# Mutating a minibinder against Cmr5

The target is Cmr5, a protein associated with the CRISPR type III-B/RAMP module, from Gammaproteobacteria.

Target sequence: MPIQTIEQERAKYALEKVQAVNPRDFDEWKARANEMPAMIQMNGLGQTVAFYLSKGGVHKQMYEILSDWLCKEKTNPNVEWKYANIEIYEKKLIDGITQGDMKTYRVAQAEAQALLIWVKKFSKAYC

Starting binder, 63 residues: MLTEKQRLKKASADLVLLLMESQELGKEPDEEKVEEIKEKYFNGHNEEIFDEAYEKVVKIFED

Backbone model:
């Protein structure tokens, strides 16, 4: 297999997740994907993902996308993981953030923003 | 056996990777590789559906 860049892995992962969106959720998905990068910029990763997790529904689905990308522990262990991801945290995202240090947090926030660029682009195109 | 919807999803994924590679190299997408993706998932059938998927992917990279 050819070696793929991390940017290609981000795009592959984001596209698969957007392609799985139920058409009933398209409008909400597009809005939540559009809002999340700005919310992270304004309020930080921790507050944003805690809010998305607490809201359930489409918000929670977006939390799970970030958590599965950033963390060794997956939100659905029954689904085979097939991406070369960073695994910045051992535990799920909310637990990793609360137990980790500031250097790791800044790396996680930058990576989340990098992934969300693709999630937003594909959401605009396909939702 | 893959459905048409599944084939479209897989074709779109292959096209995204192709356009990413082309953009990094500053080139237009290789027409032979585009045709290979179409043949892989559609084998010459339903070309309009593939053409629409291709146009959508191109538009993503124009933004």
């Amino acid at each position: 297999m050819p070696i793929q860049t991390i940017e290609q892995e981000r795009a592959k992962y984001a596209l698969e997740k957007v392609q799985a969106v139920n058409p009933r959720d398209f409008d909400e998905w597009k809005a939540r994907a559009n809002e999340m990068p700005a919310m992270i910029q304004m309020n930080g990763l921790g507050q944003t993902v805690a809010f998305y997790l607490s809201k359930g529904g489409v918000h929670k689905q977006m939390y799970e996308i970030l958590s599965d990308w950033l963390c060794k522990e997956k939100t659905n262990p029954n689904v085979e993981w097939k991406y070369a991801n960073i695994e910045i945290y051992e535990k799920k995202l909310i637990d990793g953030i609360t137990q980790g240090d500031m250097k790791t947090y800044r790396v996680a926030q930058a990576e989340a923003q990098a992934l969300l660029i693709w999630v937003k682009k594909f959401s605009k195109a396909y939702c | 056996m893959l459905t048409e919807k599944q084939r479209l999803k897989k074709a779109s994924a292959d096209l995204v990777l192709l356009l990413m590679e082309s953009q990094e190299l500053g080139k237009e997408p290789d027409e032979e590789k585009v045709e290979e993706i179409k043949e892989k998932y559609f084998n010459g059938h339903n070309e309009e559906i593939f053409d629409e998927a291709y146009e959508k992917v191109v538009k993503i990279f124009e933004d």

The site is mostly helical. The binder's helix 1 lies chiefly along the target's stretch from E7 to Q19, while its helix 3 meets the target's W118, F122, A125 and Y126.

All structures and changes in binding here are computed, not measured. Each candidate carries one binder mutation and is compared with the template, the best design so far.

## M20F

The binder's M20, in helix 1, rests against the target's E7, Q8, A11 and W118. After M20F, how well does the binder bind?

Probably far less well than before. The candidate has no reliable modelled position on the target. A rigid ring may be too bulky for the space that flexible methionine occupies. The template stays.

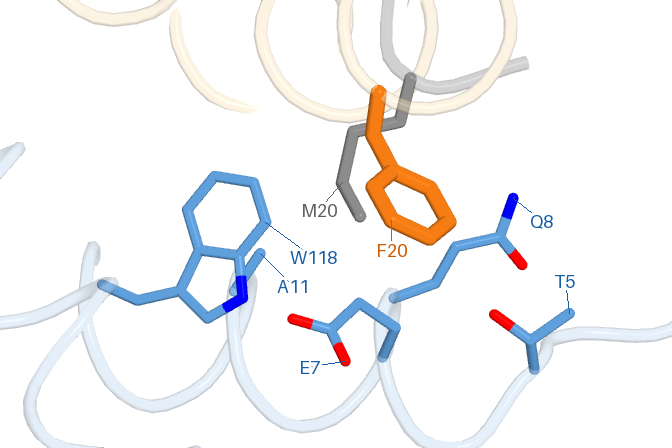
M20F beside the target's T5, E7, Q8, A11 and W118, with the old side chain gray, the new one orange and target residues blue. Each close-up shows one of several predicted models, with close polar atoms joined by dashes; the text goes by what most predictions agree on, which may be fewer bonds.

## D63W

The binder ends in a loop at D63, which has no lasting contact with the target. Is binding preserved with D63W?

No, predicted binding is reduced, and the mutation is dropped. Tryptophan finds no steady partner either, so the contacts do not explain the loss.

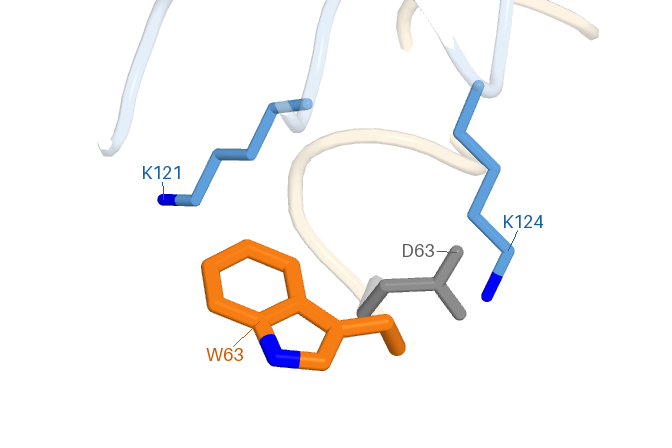
D63W with the target's K121 and K124.

## K56M

In helix 3, the binder's K56 lies against the target's A125 and Y126. If we introduce K56M, does binding go down?

Yes, it is predicted to drop sharply, and no trustworthy complex emerges. Methionine offers a similar chain without the charged tip, which suggests that the tip matters. K56 stays.

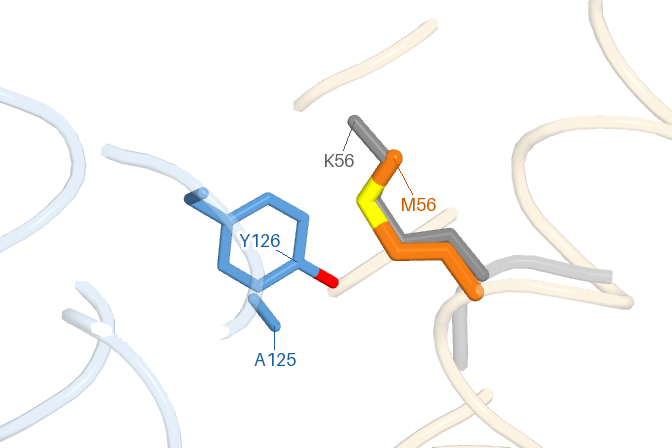
K56M with the target's A125 and Y126.

## E21Y

The binder's E21, in helix 1, only grazes the target's Q8. Is E21Y a good idea or a bad one for binding?

A bad one in the model, where binding falls steeply. Tyrosine does settle against Q8, so this loss comes despite closer contact, and its cause is unclear. The template keeps E21.

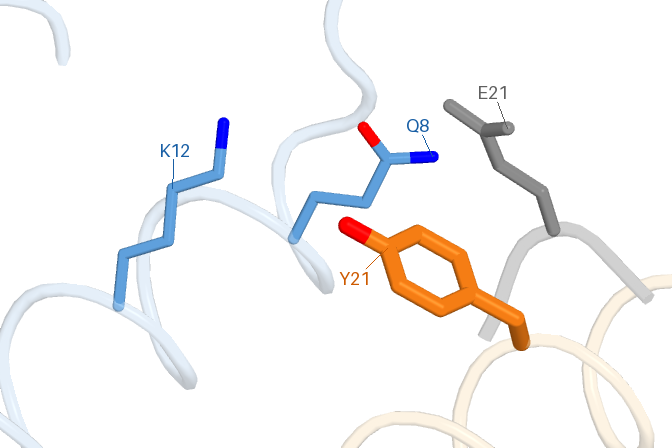
E21Y with the target's Q8 and K12.

## V57F

The binder's V57, in helix 3, just brushes the target's Y126. What does V57F do to affinity?

It lowers predicted affinity greatly, leaving the binder's placement uncertain. Light contact need not mean spare room, and the ring may crowd either the interface or the binder's own helices. V57 remains.

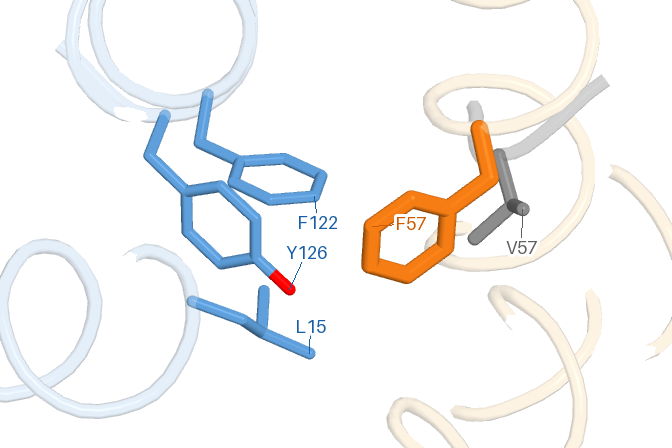
V57F with the target's L15, F122 and Y126.

## V57W

V57W puts a larger ring system in place of that same binder valine at the edge of the target's Y126. Is binding increased, decreased or unchanged?

Decreased, by a wide predicted margin, again without a dependable bound arrangement. Both aromatic results point to limited space here. The template is unchanged.

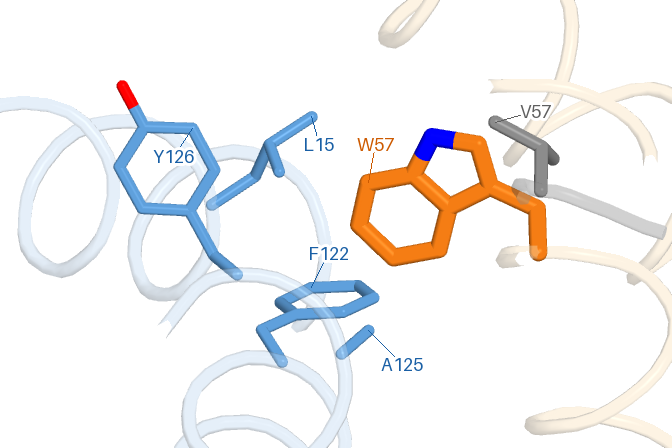
V57W with the target's L15, F122, A125 and Y126.

## L8V

The binder's L8 sits in helix 1 and makes no sustained target contact. How well does the binder bind after L8V?

Probably better than before, and this candidate becomes the template. Valine also stays clear of the target, but far along the chain the binder's D63 gains a salt bridge to the target's K121. The smaller residue may subtly shift how the helices sit, though the contacts show no direct link.

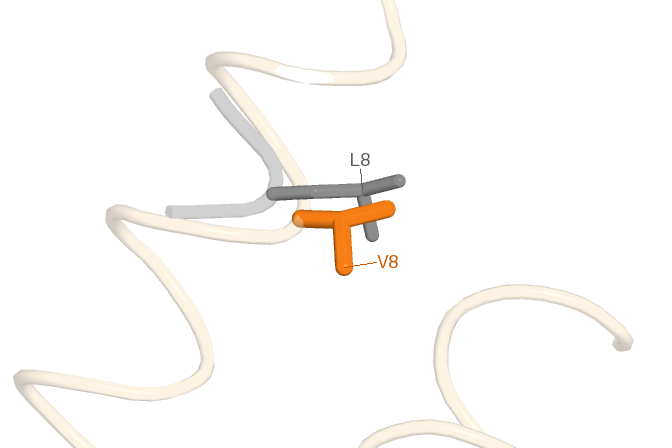
L8V, with no target residue close enough to draw.

## I60E

In helix 3, the binder's I60 nestles among the target's F122, A125 and Y126. Does binding survive I60E?

No, it is predicted to be greatly reduced, with no convincing complex. Burying a carboxylate against this largely nonpolar patch would cost it its surrounding water and offer little in return. I60 stays.

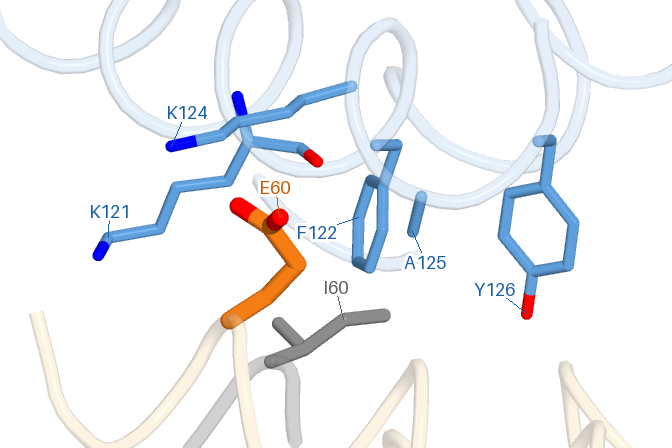
I60E with the target's K121, F122, K124, A125 and Y126.

## K9M

The binder's K9, in helix 1, leans on the target's Q19. Its backbone hydrogen-bonds to Q19, and its side chain hydrogen-bonds to that residue's backbone. Does K9M make binding go down?

Yes, predicted binding drops. Methionine keeps the close contact and the bond from the binder's backbone, but loses the bond to the target's backbone. The missing amino group is the likely reason, and K9 is retained.

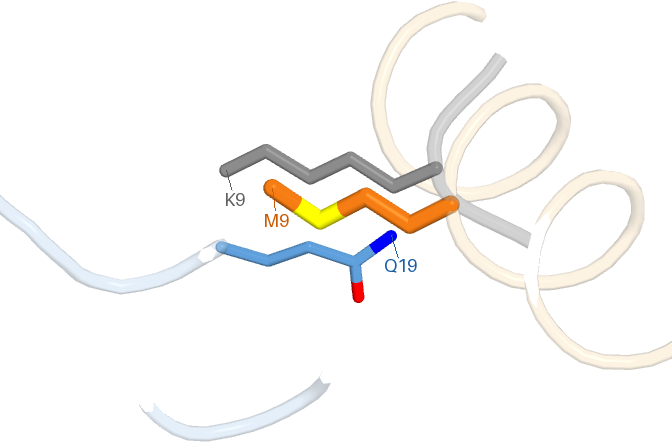
K9M with the target's Q19.

## L17V

In the current template, L17 of helix 1 rests on the target's Q8. Is L17V a good move or a bad one?

A bad one, with a large predicted loss. Valine touches the target's I3 and K12 instead of Q8. Its shorter side chain may be unable to supply leucine's nonpolar fit against Q8. The mutation is discarded.

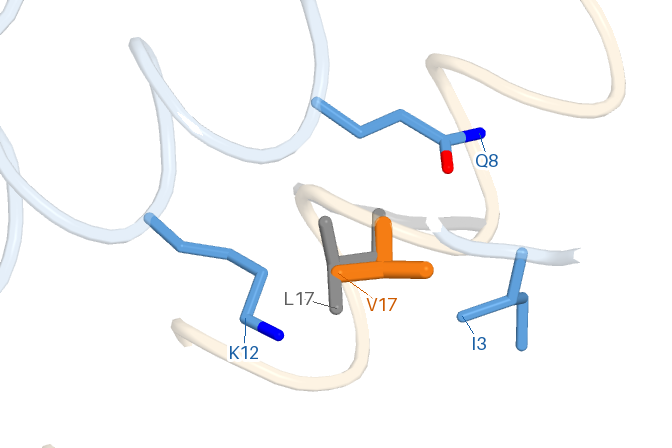
L17V with the target's I3, Q8 and K12.

## I60F

I60F places an aromatic ring where the binder's isoleucine meets the target's F122, A125 and Y126. What does that do to affinity?

It lowers the computed affinity severely, and the binder cannot be placed with confidence. Being hydrophobic is apparently not enough, as this patch seems to need a compact shape too. The template keeps I60.

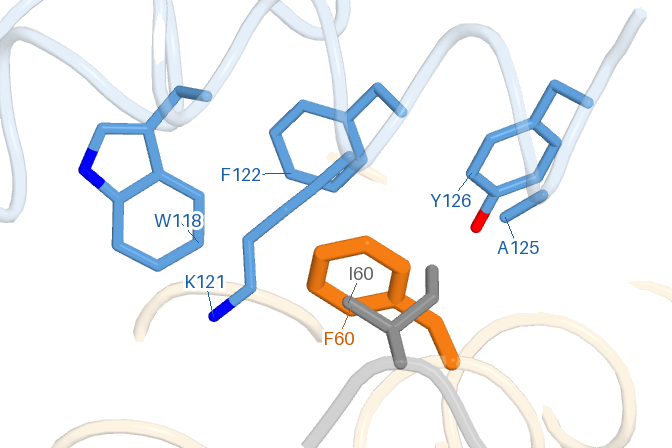
I60F with the target's W118, K121, F122, A125 and Y126.

## K56R

The template's K56 now lies against the target's Y126. With K56R, which keeps the positive charge, does binding rise, fall or hold?

It falls in the prediction, so lysine stays. Arginine keeps the Y126 contact and hydrogen-bonds to the backbone of the target's A125, but the salt bridge from the binder's D63 to the target's K121 disappears. The broader tip may nudge the end of helix 3, costing more than the new bond returns.

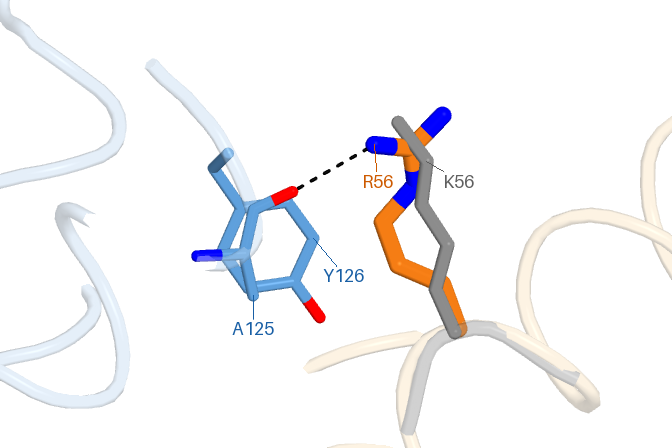
K56R with the target's A125 and Y126.

## K56N

K56N swaps the binder's lysine beside the target's Y126 for a short, neutral amide. How well does this candidate bind?

Probably far less well, as no reliable complex forms in the model. Taken with methionine and arginine, this suggests that the position needs reach and positive charge, best supplied by lysine. The template stands.

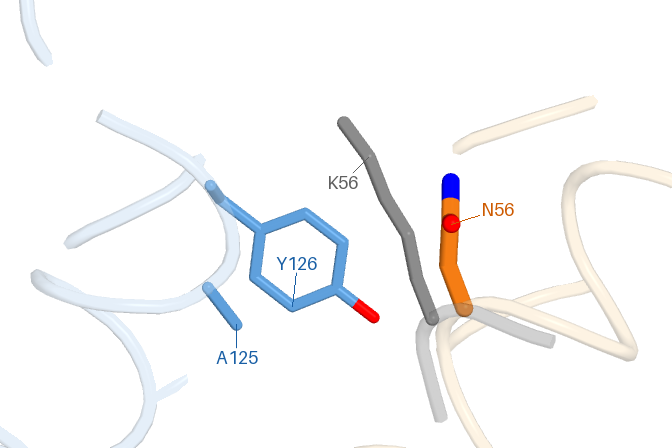
K56N with the target's A125 and Y126.

## I60H

I60H brings a polar ring to the spot where the binder's I60 touches the target's F122, A125 and Y126. Is binding preserved?

No, the predicted loss is large, and the bound arrangement is uncertain. Histidine plausibly combines the drawbacks of glutamate's polarity and phenylalanine's flat shape. Isoleucine remains.

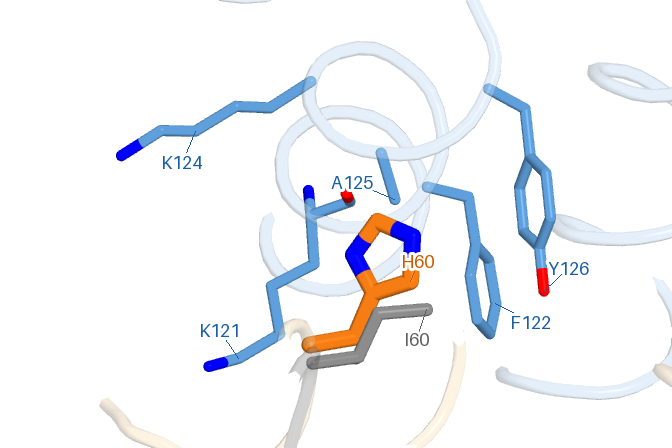
I60H laid onto the earlier design's pose, with the target's K121, F122, K124, A125 and Y126.

## A13V

The binder's A13, in helix 1, makes only glancing contact with the target's L15. If we introduce A13V, does binding go down?

No, predicted binding rises greatly, and this candidate is the new template. Valine fits against the target's L15 and E16. Its extra methyl groups probably fill a gap that alanine leaves, covering the leucine and the nonpolar stem of the glutamate.

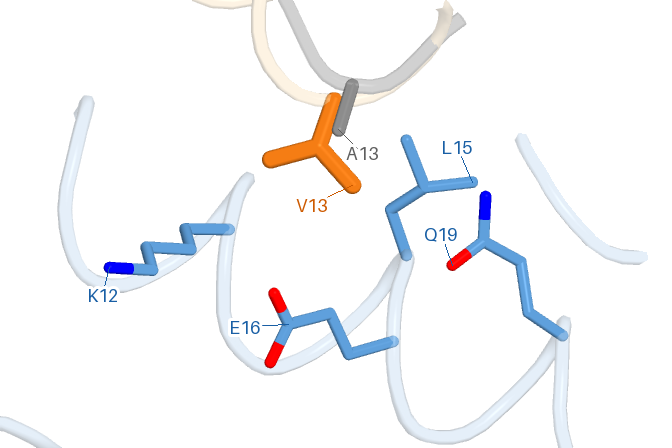
A13V with the target's K12, L15, E16 and Q19.

## I49V

The binder's I49, in helix 3, has no persistent contact with the target. Is I49V helpful or harmful?

Neither, really, as predicted binding holds about steady. Valine is likewise out of contact, and losing one methyl group here seems to matter little. The template keeps I49.

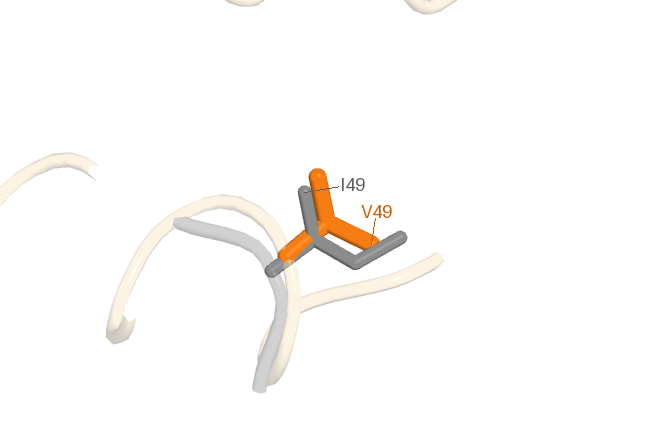
I49V, with no target residue near enough to show.

## L17N

L17N puts an amide of similar size in place of the binder's leucine that rests on the target's Q8. What happens to affinity?

It is predicted to fall steeply. Asparagine hydrogen-bonds to Q8 but loses leucine's snug contact. As with valine, the result suggests that this spot needs a nonpolar side chain with enough reach. L17 stays.

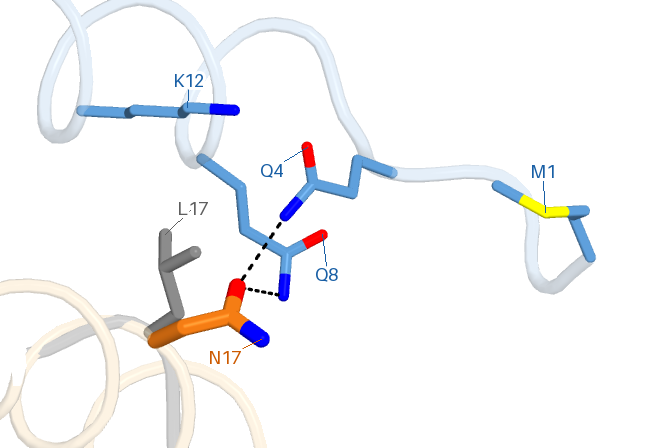
L17N with the target's M1, Q4, Q8 and K12.

## M20V

The binder's M20 sits against the target's E7, Q8, A11 and W118. Does M20V leave binding increased, decreased or unchanged?

Increased, according to the prediction, and the mutation is kept. Valine gives up A11 but still touches E7, Q8 and W118. The binder's L17 now also reaches the target's Q4, and its E24 contacts and hydrogen-bonds to the target's T5. A smaller side chain may let helix 1 settle closer, which would also fit the loss with bulky phenylalanine.

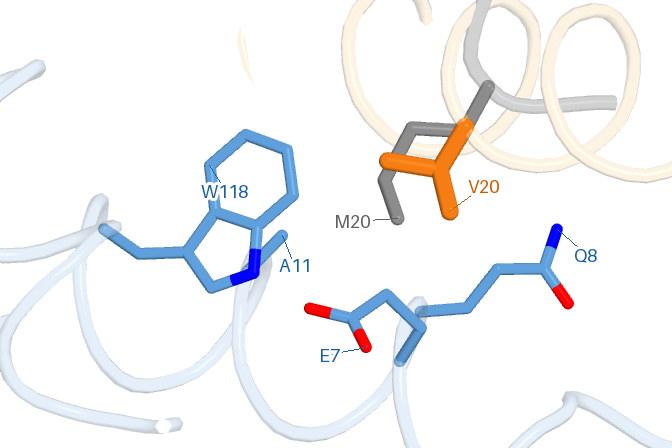
M20V with the target's E7, Q8, A11 and W118.

## What this target wants from a binder

The best design carries L8V, A13V and M20V. It is predicted to bind far better than the starting binder, with a confidently modelled interface.

Final sequence: MLTEKQRVKKASVDLVLLLVESQELGKEPDEEKVEEIKEKYFNGHNEEIFDEAYEKVVKIFED

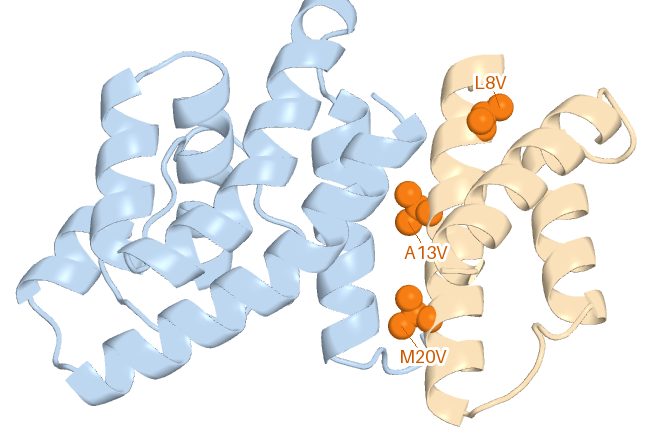
The whole final complex, with the target pale blue, the binder pale orange and side chains that differ from the start as orange spheres.

Along the binder's helix 1, the predictions favor modest nonpolar side chains: valine at 13 against the target's K12, L15 and E16, leucine at 17 against Q4, Q8 and K12, and valine at 20 against E7, Q8 and W118. Hydrogen bonds flank this row, from the binder's K9 to the target's Q19 and from its E24 to the target's T5. Valine is also favored at binder position 8, away from the interface.

On helix 3, the predictions favor isoleucine at 60, against the target's K121, F122, A125 and Y126. They prefer lysine at 56, which in the final model touches the target's Y126 and hydrogen-bonds to the A125 backbone. The binder's V16 and F61, never mutated, complete the interface, with V16 on the target's L15 and F122 and F61 on its W118.

The predictions argue against the aromatic rings tried at binder positions 20, 21, 57, 60 and 63, polar residues at 17 and 60, shortening L17, and removing the charge of K9 or K56. They favor a close fit from fairly small side chains, and an added contact or hydrogen bond does not by itself assure better modelled binding.